Editing an antibody Fv against a bacterial monooxygenase

The target is a bacterial antibiotic biosynthesis monooxygenase: MTVLVTAEVQGQTRQGYEGMFSALSDGLKQAPGFVLHTAHPIEGGWRIIEVWQSKAEADQFFAKQVAPHLPPGIHPKRSIQELHSLLRS

The starting Fv, numbered sequentially along each chain, is: VH: QVQLVQSGAEVKKPGASVKVSCKASGYTFTDYTMHWVRQAPGQGLEWMGWIKIKKRKTNYAQKVQGRVTMTADTSTSTAYMDLRSLRSDDTAVYYCARGDNDDLLDVWGQGTTVTVSS VL: DIVMTQTPLSLSVTPGQPASISCKSSQSVVNDGSSDYLYWYLQKPGQPPQLLIYEALFRVSGVPDRFSGSGSGTDFTLKISRVEAEDVGIYYCMQSLQDTYTFGQGTKVEIK

All structures and binding outcomes here come from computation, not experiment.

Light S34, in CDR-L1, only grazes target K55 and I80. Does S34N reduce binding? No, predicted binding holds, and the starting design remains the parent, the best design so far. N34 rests against target I80 and forms a backbone-to-backbone hydrogen bond with it, to no evident advantage.

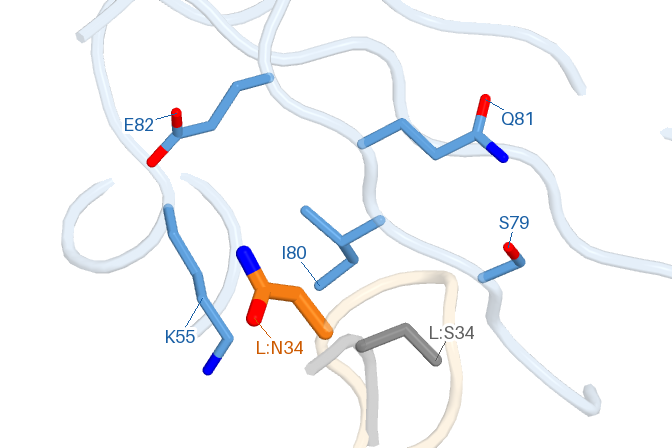
Light S34N near target K55 and I80, with the old side chain gray, the new one orange and target residues blue. Here and below, any dashes link polar atoms that lie close in one sampled model; the text follows the consensus of the predictions, so the two can differ.

Light S34N/S35T repeats that edit and also replaces S35, which hydrogen-bonds to the backbone of target R78. Would you agree that this mutant binds better? Agree: it is predicted to bind far better, and it becomes the parent. N34 hydrogen-bonds to the backbone of target I80, and T35 lies against target R78. Since S34N alone is neutral, threonine's extra methyl probably helps the loop fit this strand, either by itself or together with N34.

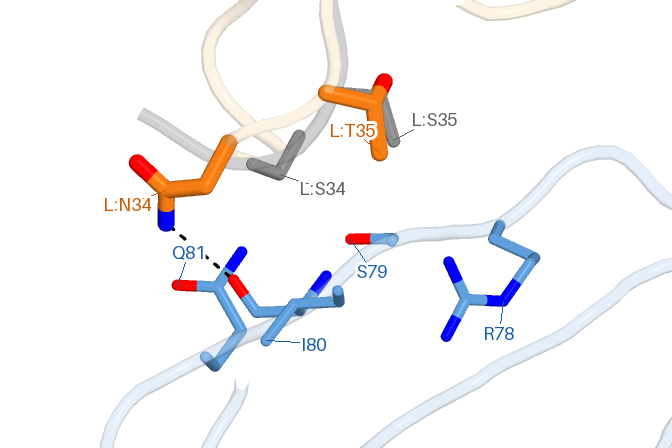
Light S34N/S35T beside target R78, S79, I80 and Q81.

Light Y54, a framework residue, leans on target H75. How does Y54T change binding? It erodes predicted binding. Threonine hardly reaches the histidine, which also trades its hydrogen bond with heavy D100 for one with heavy D106. A small side chain probably cannot replace tyrosine's broad ring.

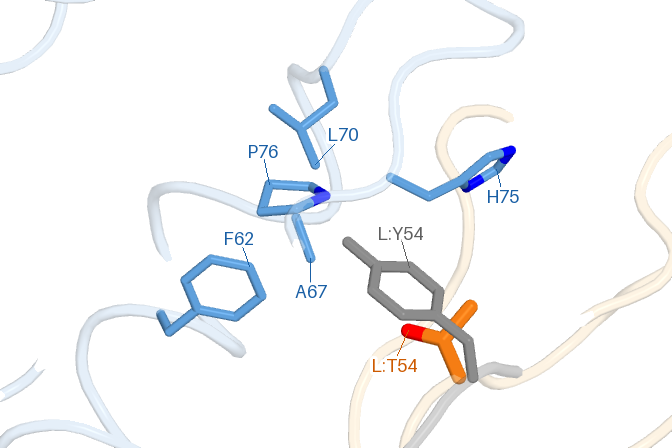
Light Y54T with target F62, L70 and H75.

Heavy D100, in CDR-H3, hydrogen-bonds to target H75, while light F58, in CDR-L2, nestles against target F62, A63 and R78. Keep or toss heavy D100N/light F58V? Toss; modelled binding is far worse. N100 bonds to the backbone of target G73 instead, V58 retains only target F62, and light L57 loses target D59. Removing the aromatic ring is a plausible cause, though this pair cannot separate the edits.

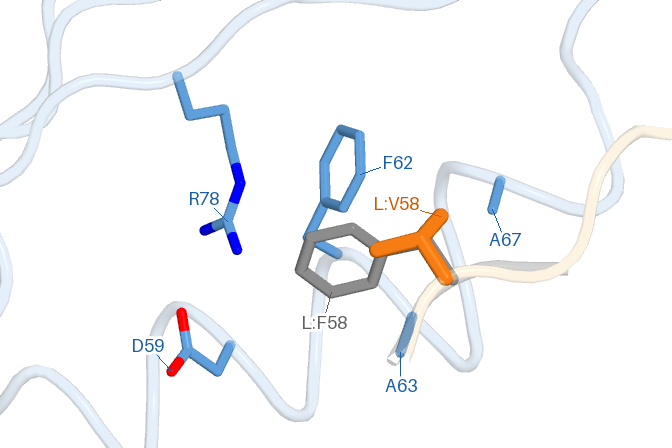
Light F58V with target D59, F62, A63 and R78.

Light T35 sits against target R78. Is T35V predicted to be the better binder? No, it is comparable, so T35 stays. Valine has threonine's branched shape without the hydroxyl and keeps the same contact, suggesting that shape matters more here than hydrogen bonding.

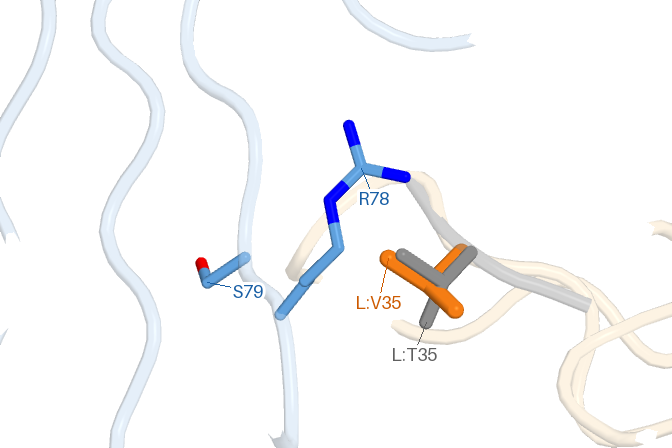
Light T35V beside target R78 and S79.

In CDR-L2, light E55 hydrogen-bonds to the backbone of target R78, and light L57 touches target D59. Does E55D/L57V reduce binding? Yes, predicted binding falls. D55 only brushes target P76, and V57 has no lasting contact. Both shorter side chains seem to fall short of their partners, but neither can be blamed alone.

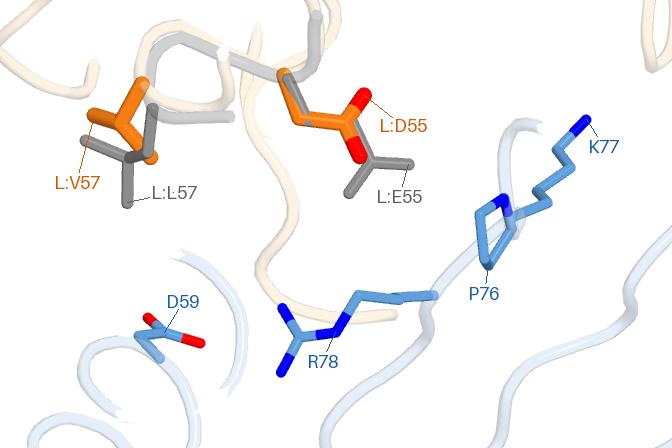
Light E55D/L57V with target D59, P76, K77 and R78.

Light N34 hydrogen-bonds to the backbone of target I80. Would you agree that N34Y binds better than the parent? Disagree; it is predicted to be far worse. Tyrosine meets target K55 and I80 and hydrogen-bonds to target E82, but the bond to I80 disappears, as does a backbone hydrogen bond between light D32 and target Q81. The bulky ring may disturb the loop's fit along the strand.

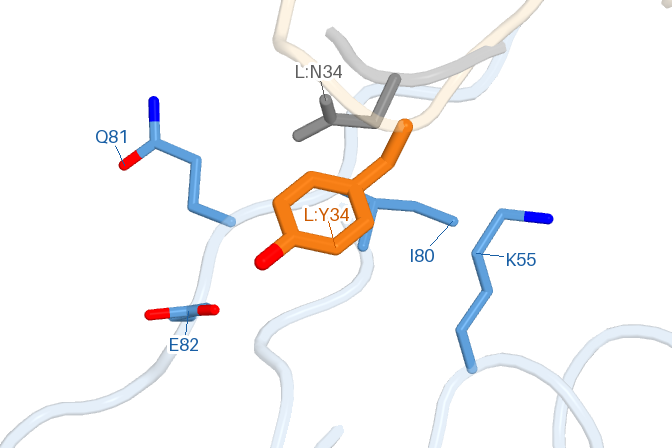
Light N34Y with target K55, I80, Q81 and E82.

Heavy Y32, in CDR-H1, rests on target Q10, and heavy D100 hydrogen-bonds to target H75. What does Y32F/D100V do to binding? It weakens it in the prediction. F32 keeps its contact, while V100 touches the histidine without a hydrogen bond. That lost bond is the likelier cost, despite new light-chain contacts with target R78, although the missing tyrosine hydroxyl could also matter.

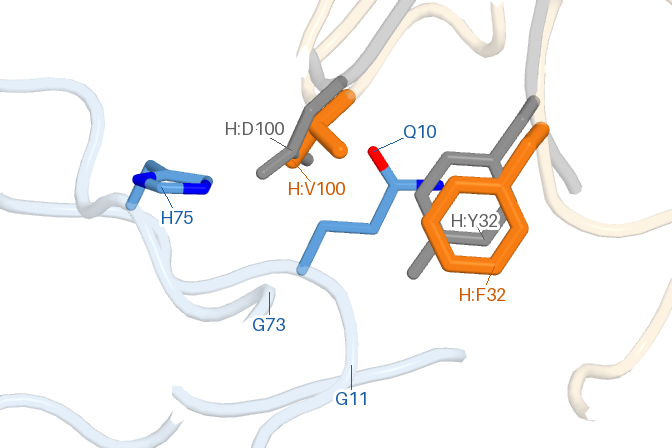
Heavy Y32F/D100V with target Q10, G73 and H75.

Light Y37, in CDR-L1, makes only glancing contact with target K77. Keep or toss Y37E? Keep; predicted binding improves, and this mutant becomes the parent. Glutamate forms a salt bridge with the lysine. Pairing those charges apparently outweighs the loss of backbone hydrogen bonds from heavy N101 to target K77 and from light D32 to target Q81.

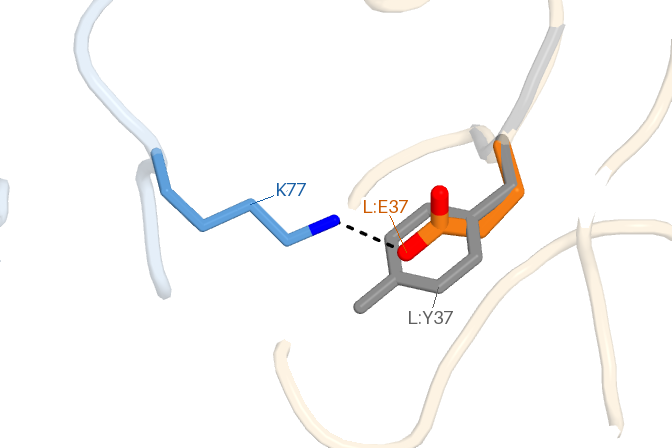
Light Y37E beside target K77.

Heavy D100 hydrogen-bonds to target H75, and light Y54 lies against the same histidine. Is heavy D100N/light Y54H predicted to be the better binder? No, it is predicted worse. Both new residues touch the histidine, but N100 bonds to the backbone of target G73 instead. Light N34, L57 and F58 also lose packing with target I80, D59 and R78, respectively, suggesting a wider loosening.

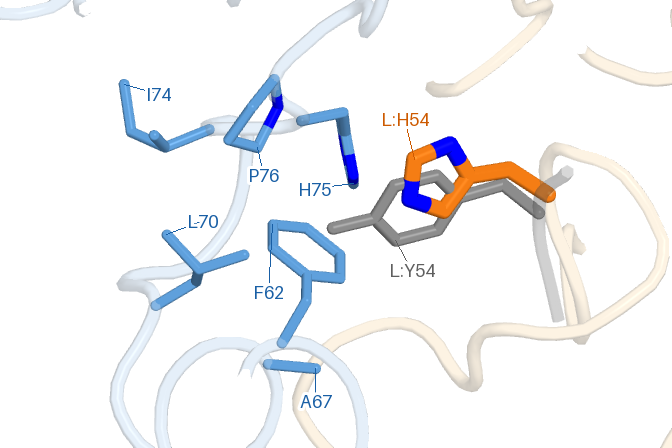
Light Y54H with target F62, L70 and H75.

Light D32, in CDR-L1, scarcely meets target Q81. Does D32E reduce binding? No, computed binding holds, and the parent stays. Glutamate keeps the charge and the same faint contact, so its extra length appears to offer nothing.

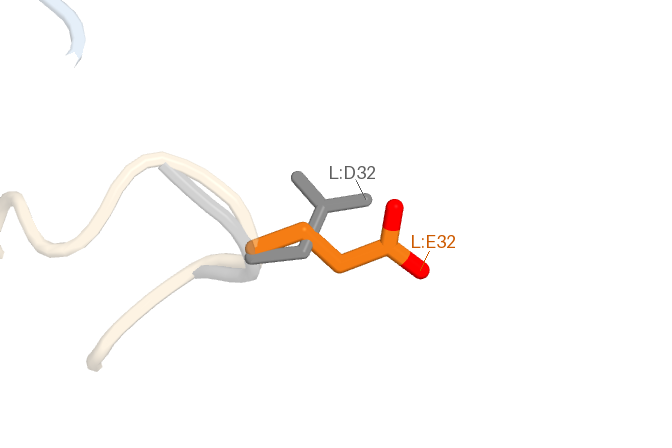
Light D32E, with no target residue close enough to draw.

Heavy D100N, now alone, replaces the aspartate that hydrogen-bonds to target H75. Would you agree that it beats the parent? Disagree; predicted binding is about equal, so D100 stays. Asparagine keeps that bond and adds one to the backbone of target G73. The charge seems dispensable, which points to light F58V and Y54H as the likelier culprits in the earlier pairs, though neither is tested alone.

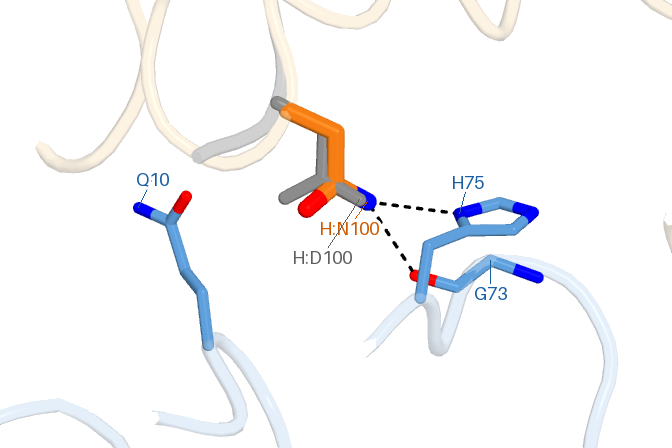
Heavy D100N with target Q10, G73 and H75.

Light S61, in CDR-L2, touches target P68 and hydrogen-bonds to the backbone of target L70. How does S61L change binding? It lowers predicted binding. Leucine gives up both contacts and meets target P72 instead. This spot probably suits a small polar side chain that can bond to exposed backbone.

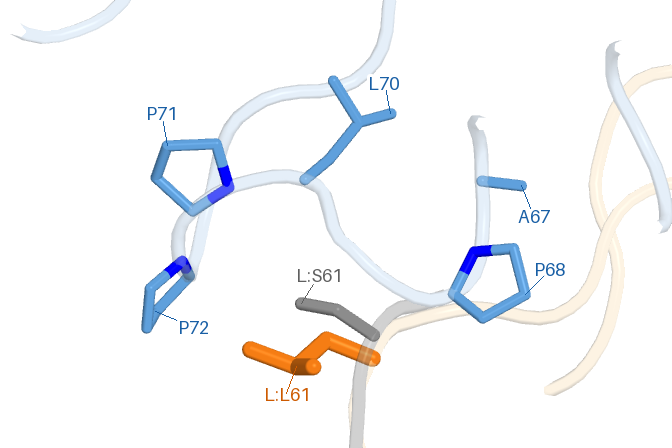
Light S61L with target P68, L70 and P72.

Light Y54M puts a flexible chain in place of the ring that lies against target H75. Keep or toss? Toss; modelled binding worsens. Methionine reaches both target H75 and F62, so lost contact does not explain the result. Tyrosine's flat, rigid shape may simply fit better.

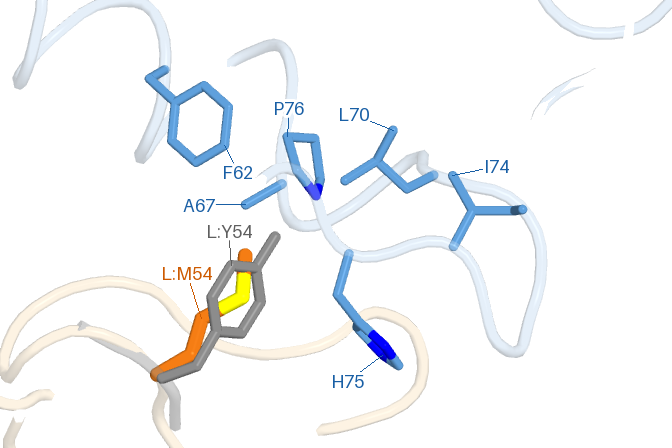
Light Y54M with target F62, L70 and H75.

Light G33, in CDR-L1, shares a backbone-to-backbone hydrogen bond with target I80, and light Y54 contacts target H75. Is G33Y/Y54S predicted to be the better binder? No, it comes out worse. Y33 keeps the backbone bond and adds contact with target S79, but S54 loses the histidine, and heavy D100 no longer hydrogen-bonds to it. The other replacements of Y54 make Y54S the main suspect, without clearing G33Y.

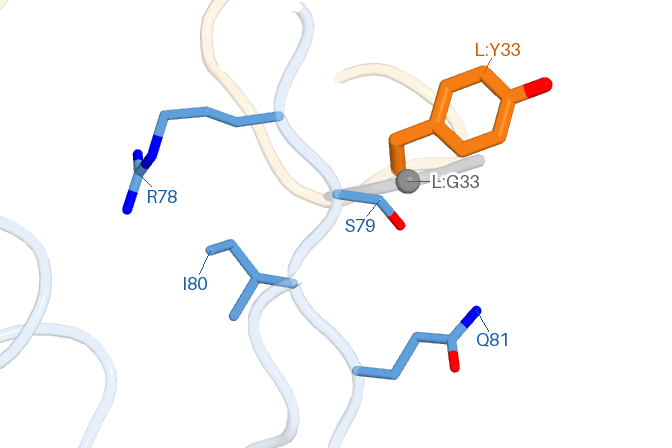
Light G33Y beside target R78, S79, I80 and Q81.

Light R59, in CDR-L2, just skims target A67 and P68. Does R59V reduce binding? No, predicted binding holds, and R59 stays. Valine skims the same residues, suggesting that arginine's charge and length contribute little here.

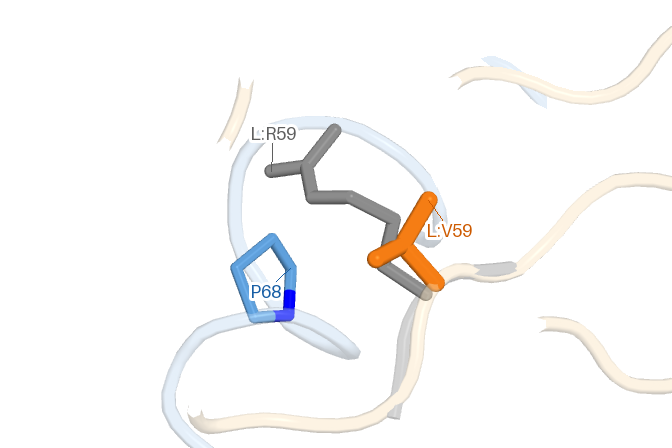
Light R59V near target P68.

Light T100, in CDR-L3, has no stable contact with the target. Would you agree that T100P binds better than the parent? Agree; it is predicted to bind better and becomes the parent. Proline makes no stable contact either, but light E55 gains a salt bridge with target K77. Direct contacts do not explain the gain; proline may stiffen its loop and help position neighboring ones.

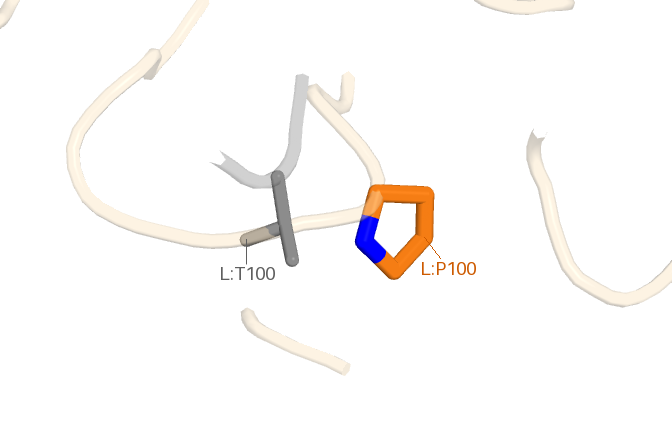
Light T100P, with no target residue close enough to draw.

Light E37 forms a salt bridge with target K77. What does E37Q do to binding? It leaves predicted binding about as it is, so E37 stays. Glutamine hydrogen-bonds to the lysine, while heavy D31 loses its backbone hydrogen bond to target Q10. The earlier gain from Y37E may therefore owe more to a polar group of suitable reach than to charge.

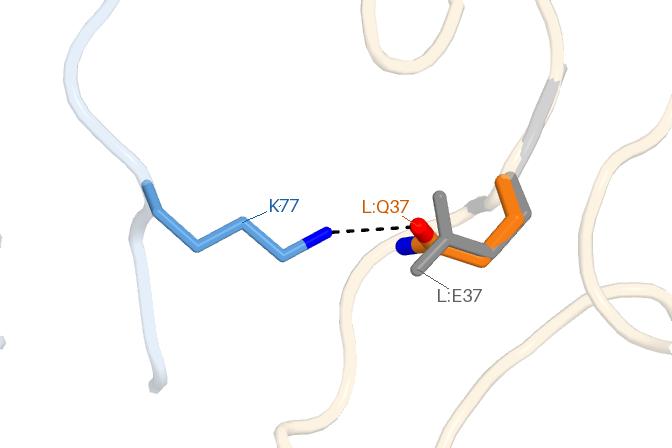
Light E37Q beside target K77.

The best design overall carries light S34N/S35T/Y37E/T100P and an unchanged heavy chain. It is predicted to bind far better than the start, and its interface is modelled with confidence.

Its sequence is: VH: QVQLVQSGAEVKKPGASVKVSCKASGYTFTDYTMHWVRQAPGQGLEWMGWIKIKKRKTNYAQKVQGRVTMTADTSTSTAYMDLRSLRSDDTAVYYCARGDNDDLLDVWGQGTTVTVSS VL: DIVMTQTPLSLSVTPGQPASISCKSSQSVVNDGNTDELYWYLQKPGQPPQLLIYEALFRVSGVPDRFSGSGSGTDFTLKISRVEAEDVGIYYCMQSLQDPYTFGQGTKVEIK

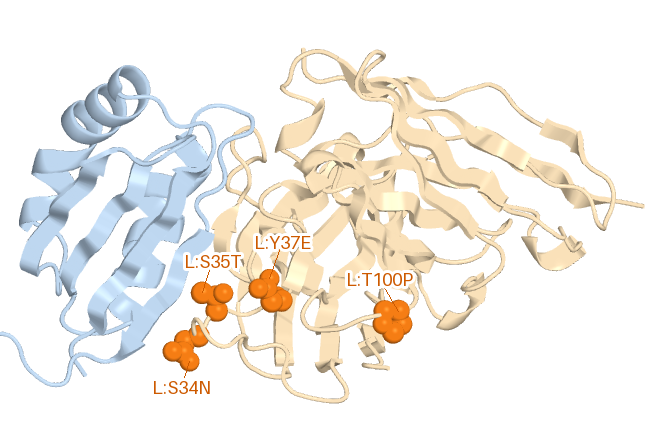
The whole final complex, with the target pale blue, the binder pale orange and side chains that differ from the start as orange spheres.

The predictions favor a binder whose CDR-L1 fits closely along the target strand from K77 to Q81. Light G33 and N34 hydrogen-bond to the backbone of target I80. Light position 35 suits a small branched residue, threonine or valine, against target R78, and light position 37 suits glutamate or glutamine facing target K77.

Around target H75, they favor tyrosine at light 54 and a hydrogen-bonding residue, aspartate or asparagine, at heavy 100. Light 61 prefers serine to leucine beside the backbone of target L70. Paired edits suggest keeping the ring of light F58 against target F62, A63 and R78, along with the reach of light E55 and L57. Proline at light 100 appears to help indirectly, while light 32 and 59 tolerate the edits tried.

The predictions argue against a bulky ring at light 34, replacing light Y54, and shortening the CDR-L2 side chains that lie firmly against the target. Added contact is a poor guide by itself, especially when it comes at the cost of a hydrogen bond to the target's backbone.